# Minibinder substitutions against a Listeria WXG100 protein

The target was a WXG100 family type VII secretion target protein from Listeria.

Target sequence: MANGTNINTTEVTQKTQAIVTSLMQNQNKMLSDYNNMKNQFIESEGEFKEKFLQQMGEEQRSLESTIKLLIRVAKFIEESTTSYQETDKKIGQMYEKRRK

Starting binder sequence: MRELLDLLDRFISIPEEWFREVGETDPLYRDSLKTRARILLFILNVTVELFGNDDPEDQRMDRSIRSRILRIINA

Modelled complex:
């Protein structure tokens, strides 16, 4: 059964491009969601408000960096797909990406 | 992959802590925590799709983090 590598480059490229588009759209939605949440809590009162808002800001910065990283990874996969025959050994290489 | 799972594990812990307090507070906090959990779920799904999930420990972390996120979303 050699069909395990039957995922063609066109299908992978289309899926990867859809992931990039989704990441960019969700990046904008995430910015809007965080801004809306901050505005809602600015209008409220309470002692938890300041700590809650501070943690949201830290979370937002980290997730923005994470989305940028995922976009770079998706584009790397797109570039690598055209020579995908050597990807059968990809399992051994997955922990190599931990070095970024 | 492991670094992203570690980040998600750390960030889901924050909503879990706040959610216990939300049961005693305003629904506004609850809705915010659910929105943040949905964002974390999106990132988890994309991470697994892009990197694959071939290490047993990564698979265990994926299942654990996913379950914790869904518990908040559905709460």

All structures were predicted, and each effect came from comparing computed interfaces rather than from measurement.

## Step 1: W18F and F42M

With W18F and F42M, the binder was predicted to bind more tightly. In its first helix, Trp18 had rested against target Phe48, Lys51 and Phe52 and hydrogen-bonded to Gln55. The smaller Phe18 kept the aromatic partners and met Gln55 without that bond. In the second helix, flexible Met42 retained target Asn26 and exchanged Leu23 for Ile67. Either substitution may have improved the fit, and the pair became the working design.

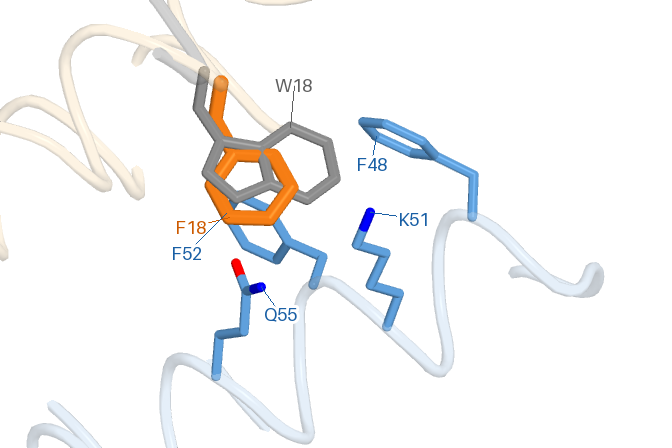
W18F beside target Phe48, Lys51, Phe52 and Gln55, with the old side chain gray, the new one orange and target residues blue. In every panel, a dashed line is a polar contact in that particular model; the discussion ignores those that don't recur across predictions.

## Step 2: V22I

V22I left predicted binding about the same. Both valine and isoleucine, in the binder's first helix, touched target Phe48. The extra carbon found no new partner, and Val22 stayed.

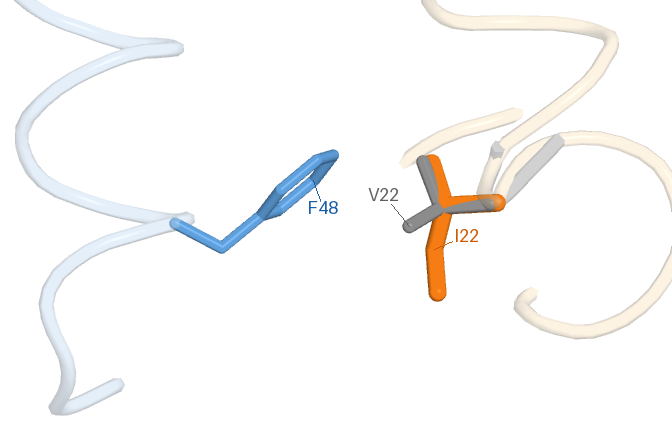
V22I next to target Phe48.

## Step 3: F11I and L40R

The variant carrying F11I and L40R was predicted to bind more weakly. Binder Phe11 had spanned target Glu59, Ser62 and Leu63, whereas isoleucine only grazed Leu63. On the second helix, Arg40 gave up leucine's contact with Leu63 for a salt bridge to Glu59. Both substitutions thus uncovered the same hydrophobic residue, which probably cost more than the charge pair returned. Neither was kept.

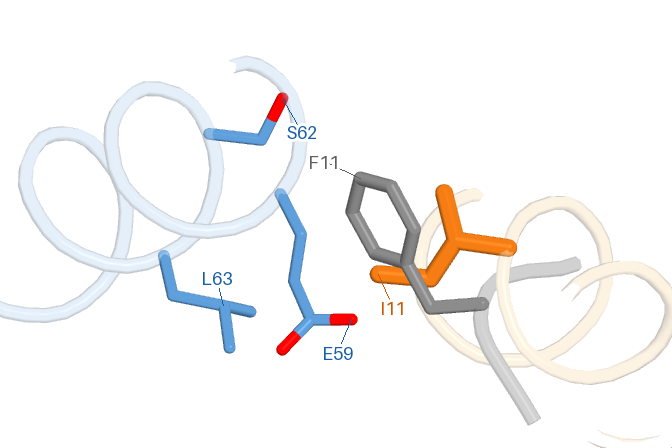
F11I with target Glu59, Ser62 and Leu63.

## Step 4: L28K

Predicted binding was essentially unchanged by L28K. Like leucine, the lysine in the binder's second helix lay against target Gln40 and Phe41, and it added a hydrogen bond to Ser44 in a target loop. Elsewhere, binder Phe11 lost touch with target Leu63. Lysine's hydrocarbon stem apparently stood in for leucine, but with no net gain Leu28 remained.

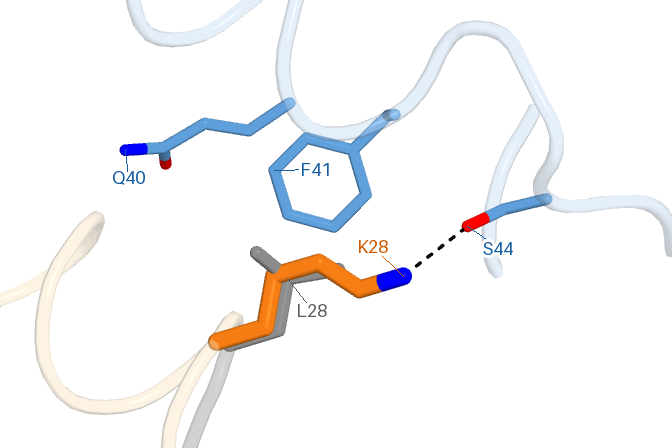
L28K near target Gln40, Phe41 and Ser44.

## Step 5: R36Q

R36Q was predicted to make the binder bind worse. From the second helix, Arg36 had lain along target Met37 and Met56 and formed a salt bridge with Glu59. The shorter, neutral glutamine still touched Met37 and Glu59 but lost Met56 and the charge pairing. Arginine's reach and positive charge both seemed useful, and it was retained.

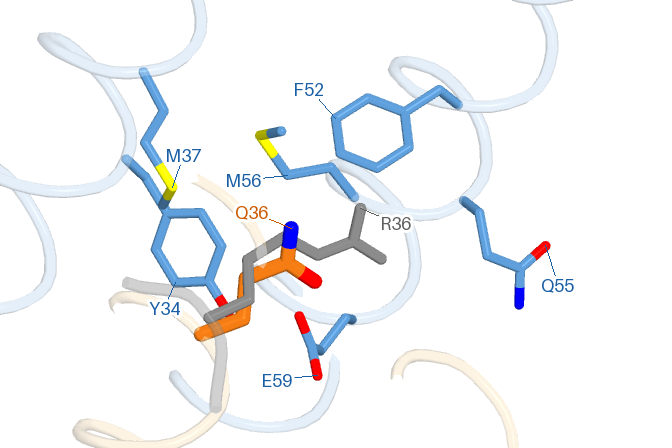
R36Q among target residues including Met37, Met56 and Glu59.

## Step 6: F11Q

After F11Q, the binder was predicted to bind far more weakly. Glutamine touched only target Glu59, abandoning Ser62 and Leu63. The effect spread to the binder's second helix, where Ser32 lost target Phe41, and Thr35 and Arg36 lost Met37. Together with step 3, this suggested that the broad nonpolar ring helped seat both helices. Phe11 stayed.

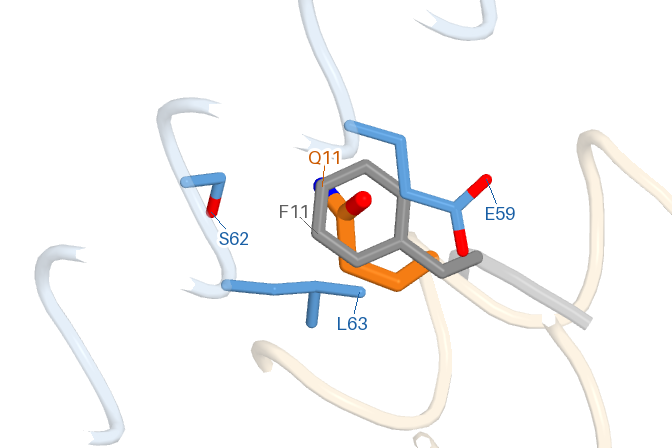
F11Q facing target Glu59, Ser62 and Leu63.

## Step 7: L28I

The L28I variant was predicted to bind about as well as the working design. Isoleucine kept target Phe41 but no longer reached Gln40, so that contact appeared dispensable. The substitution was not adopted.

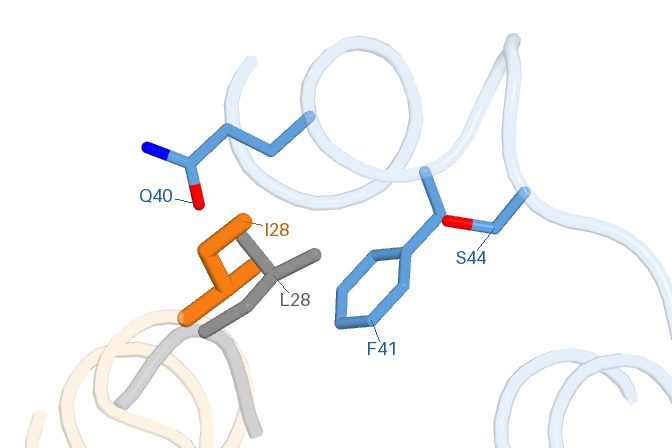
L28I alongside target Gln40, Phe41 and Ser44.

## Step 8: L7V and L28H

Combining L7V with L28H gave a binder predicted to bind worse. Leu7, in the first helix, had touched target Thr66, while the shorter valine made no lasting contact. His28 kept target Phe41 and lost Gln40. Because isoleucine had shed Gln40 harmlessly, the shortening at position 7 was a plausible cause, although histidine could also have contributed. Both were discarded.

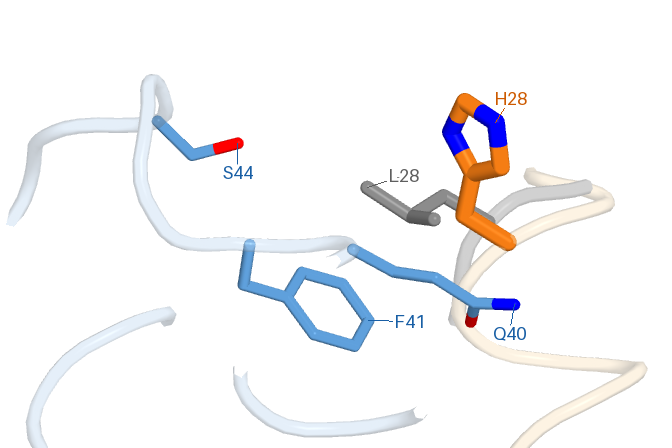
L28H with target Gln40, Phe41 and Ser44.

## Step 9: L33N and E49R

L33N and E49R together were predicted to make the binder bind more weakly. Both sat in its second helix. Leu33 had leaned on target Phe52, which the polar asparagine scarcely reached. Glu49 had touched target Lys15 and Ile19, but arginine kept only Ile19, perhaps repelled by the lysine. Binder Tyr29 also lost target Phe48, and Arg36 lost Met56. Poorer packing, the charge reversal or both could have been responsible, and the pair was dropped.

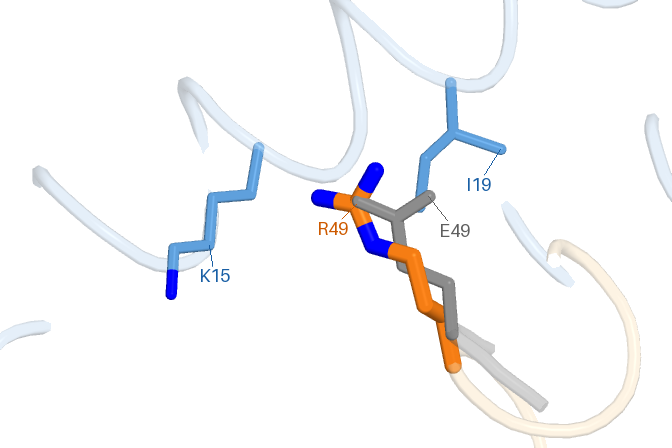
E49R opposite target Lys15 and Ile19.

## Step 10: L40Q

On its own, L40Q yielded a variant predicted to bind worse. Glutamine hydrogen-bonded to target Glu59 and gave up leucine's contact with Leu63. As with arginine in step 3, a polar interaction seemed a poor exchange for hydrophobic packing at this position. Leu40 was kept.

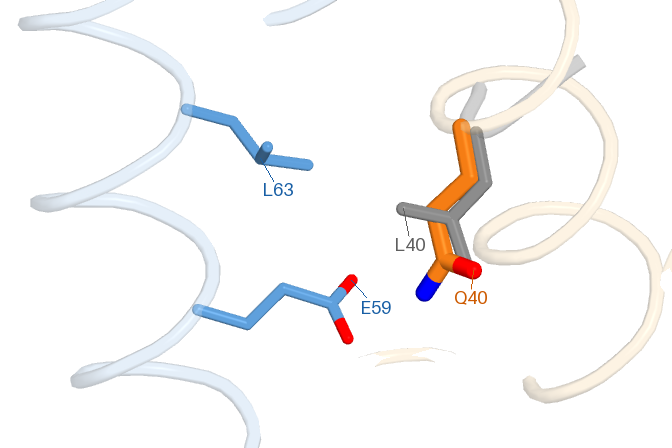
L40Q near target Glu59 and Leu63.

## Step 11: I39Y

I39Y made no clear difference to predicted binding. The tyrosine, in the binder's second helix, preserved isoleucine's contacts with target Met30 and Tyr34. It also met Asp33 and hydrogen-bonded to that residue and to the backbone of Lys29 and Met30. Binder Arg36 gained target Tyr34, and Ile43 gained Thr66. The richer contacts did not account for the flat result, though new hydrogen bonds often merely replace those made with water. Ile39 stayed.

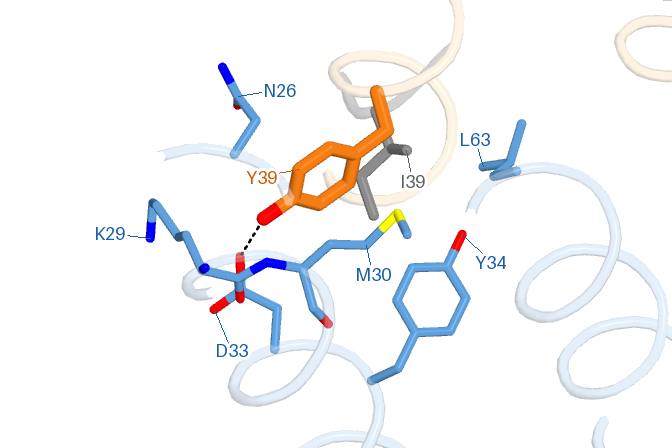
I39Y among target residues including Lys29, Met30, Asp33 and Tyr34.

## Step 12: M42G

With M42G, the binder was predicted to bind much worse. Met42 had reached target Asn26 and Ile67, whereas glycine, lacking a side chain, held no stable contact. Further along, binder Leu50 shifted from target Leu70 to Val73. The substitution probably left a gap and may also have loosened the helix, since glycine favors a flexible backbone. Methionine was retained.

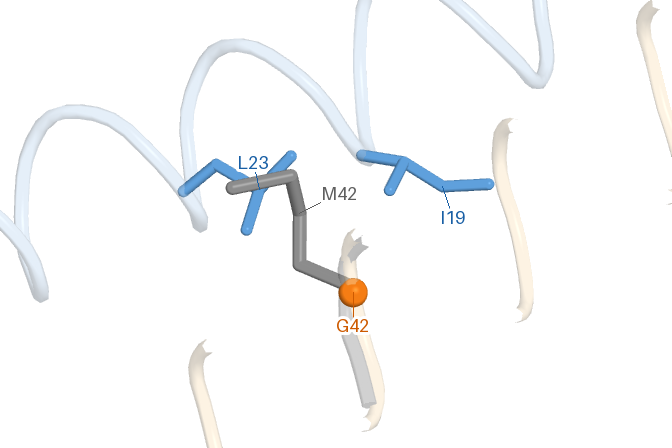
M42G near target Ile19 and Leu23, with the old binder laid onto the new pose.

## Step 13: L33M and T35E

The L33M and T35E variant was predicted to bind far more weakly. Binder Leu33 had contacted target Phe52, and Thr35 had contacted Asp33 and Met37. The variant could not be placed reliably on the target, so its new contacts were unknown. Repulsion between Glu35 and target Asp33 was one possibility, but a poor fit of Met33 could not be excluded. Neither was carried forward.

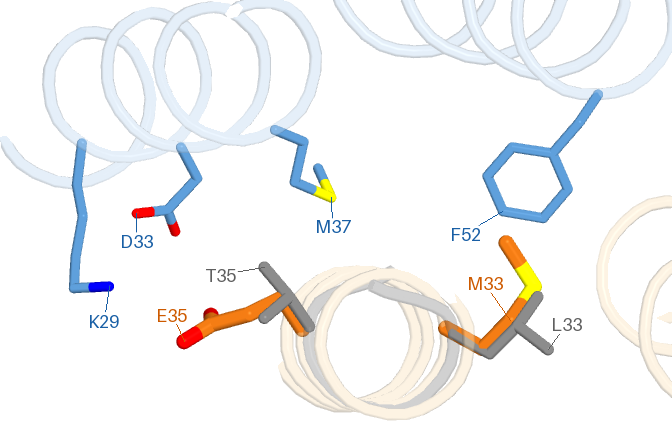
T35E and L33M with target Lys29, Asp33, Met37 and Phe52, the variant laid onto the earlier design's pose.

## Step 14: L7F and L28M

Introducing L7F and L28M produced a binder predicted to bind worse. Phe7 left target Thr66 for Ser62 and Leu63, the surface already served by binder Phe11. Met28 reproduced leucine's contacts with target Gln40 and Phe41. As in step 8, the loss of Thr66 pointed toward position 7, though no variant isolated it. Both leucines remained.

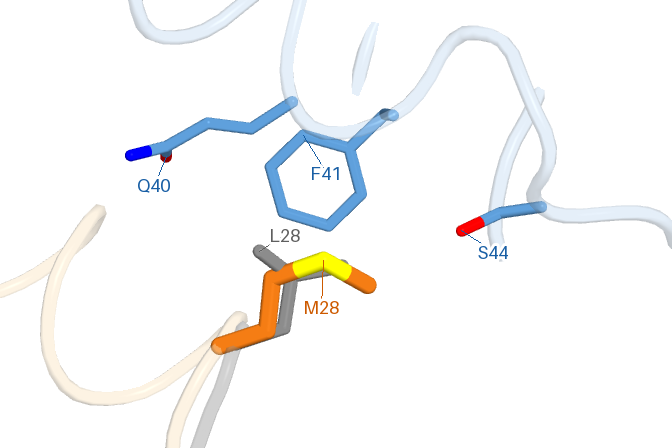
L28M beside target Gln40, Phe41 and Ser44.

## Step 15: P15K

P15K was predicted to make the binder bind more tightly. Pro15, in the first helix, had only brushed target Glu59, while lysine formed a salt bridge with it. Unlike Arg40 in step 3, this charge came without displacing a hydrophobic contact. Replacing proline, which lacks a backbone hydrogen-bond donor, may also have steadied the helix. This variant became the working design.

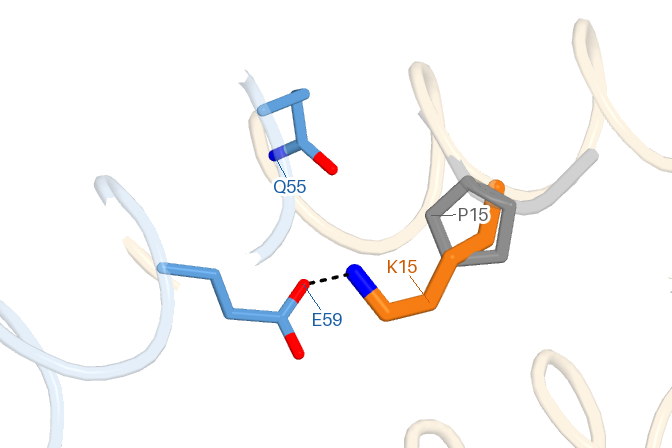
P15K facing target Gln55 and Glu59.

## Step 16: L28K

Repeated in the new working design, L28K left predicted binding about level. Lysine kept leucine's contact with target Phe41 and again hydrogen-bonded to Ser44. That bond, probably exposed to water, seemed to add little in either background. Leu28 stayed.

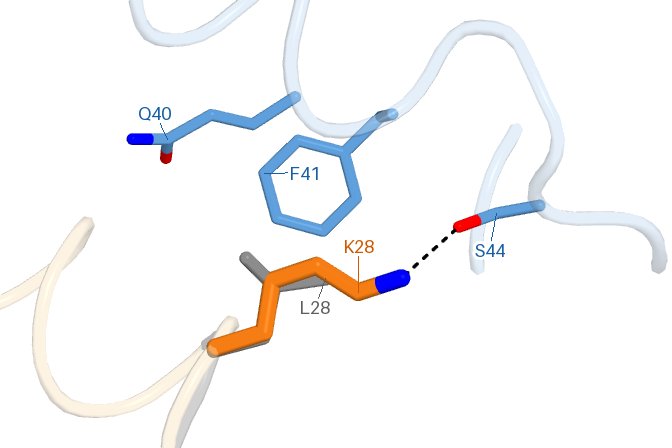
L28K with target Gln40, Phe41 and Ser44.

## Step 17: E21Q and L40F

A binder bearing E21Q and L40F was predicted to bind more weakly. In the first helix, Gln21 touched target Phe48 just as glutamate had. Phe40 kept target Leu63 and added Glu59, but the surrounding contacts shifted. Binder Phe11 lost Leu63, and Ile43 moved onto it from Ile67 and Leu70, while Leu7 gained target Ser62 and Arg36 gained Tyr34. The ring may have crowded a site sized for leucine, although the lost charge at position 21 could also have mattered. The pair was set aside.

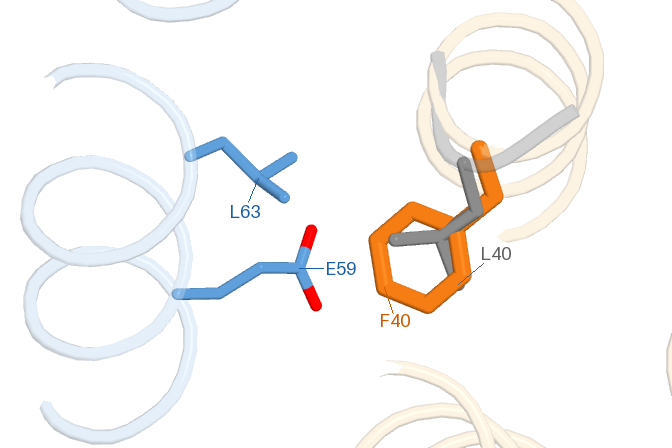
L40F against target Glu59 and Leu63.

## Step 18: T47V

With T47V, the binder was predicted to bind about as tightly as before. Thr47, in the second helix, had made only glancing contact with target Leu70, and the similarly shaped but nonpolar valine settled against it. Binder Ile43, however, exchanged Leu70 for Leu63. The packing appeared redistributed rather than improved, so threonine was kept.

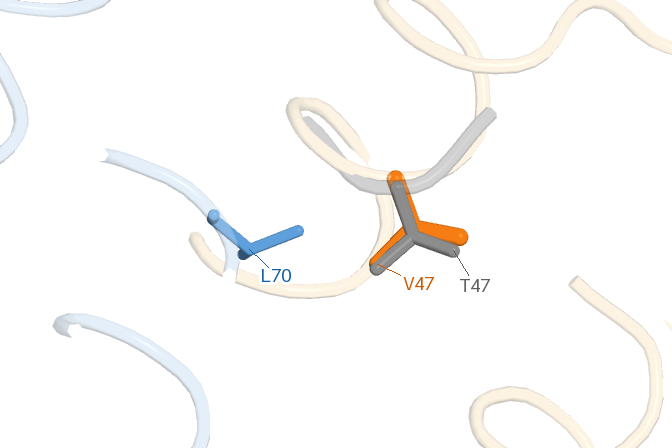
T47V next to target Leu70.

## The resulting design

The best design overall carried W18F, F42M and P15K. It was predicted to bind far more tightly than the starting binder, with a confidently modelled interface.

Final binder sequence: MRELLDLLDRFISIKEEFFREVGETDPLYRDSLKTRARILLMILNVTVELFGNDDPEDQRMDRSIRSRILRIINA

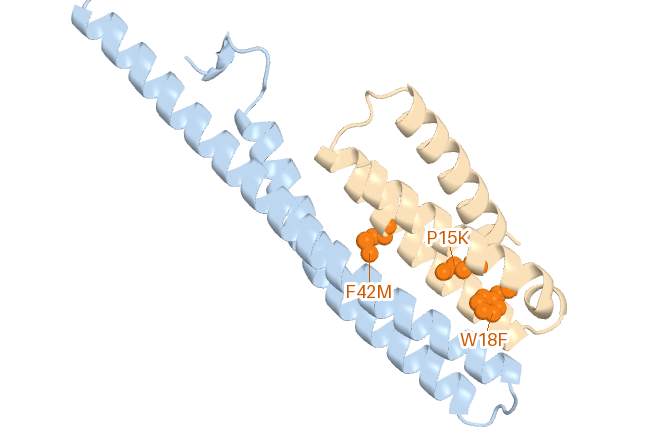
The whole final complex, with the target pale blue, the binder pale orange and the side chains that differ from the start as orange spheres.

## What the predictions favored for this target

The predictions favored two binder helices covering a long, mostly hydrophobic target surface. Around target Leu63, they preferred a broad aromatic ring at binder position 11 and a medium-sized aliphatic side chain, leucine, at 40. Position 42 appeared to need a substantial side chain, with methionine serving well. Target Glu59 suited positive charge, supplied by binder Arg36 and Lys15.

Binder Phe18, Tyr29, Ser32 and Leu33 covered the target's aromatic patch of Phe41, Phe48 and Phe52. At the other end, binder Ile43, Val46, Leu50 and Phe51 lined a nonpolar stretch from target Ile19 and Leu23 to Leu70 and Val73, and binder Glu49 paired with target Lys15. These residues were either untested or changed only in pairs, so their individual importance remained uncertain, as did that of binder Leu7 and Thr35.

The clearest things to avoid were glutamine at binder position 11, 36 or 40 and glycine at 42. Paired substitutions also suggested caution over resizing Leu7, enlarging Leu40, replacing Leu33, or placing like charges opposite target Asp33 and Lys15. Binder positions 22, 28, 39 and 47 tolerated some change without benefit. Overall, the predictions favored keeping the hydrophobic packing intact and adding complementary charge where it displaced none of that packing.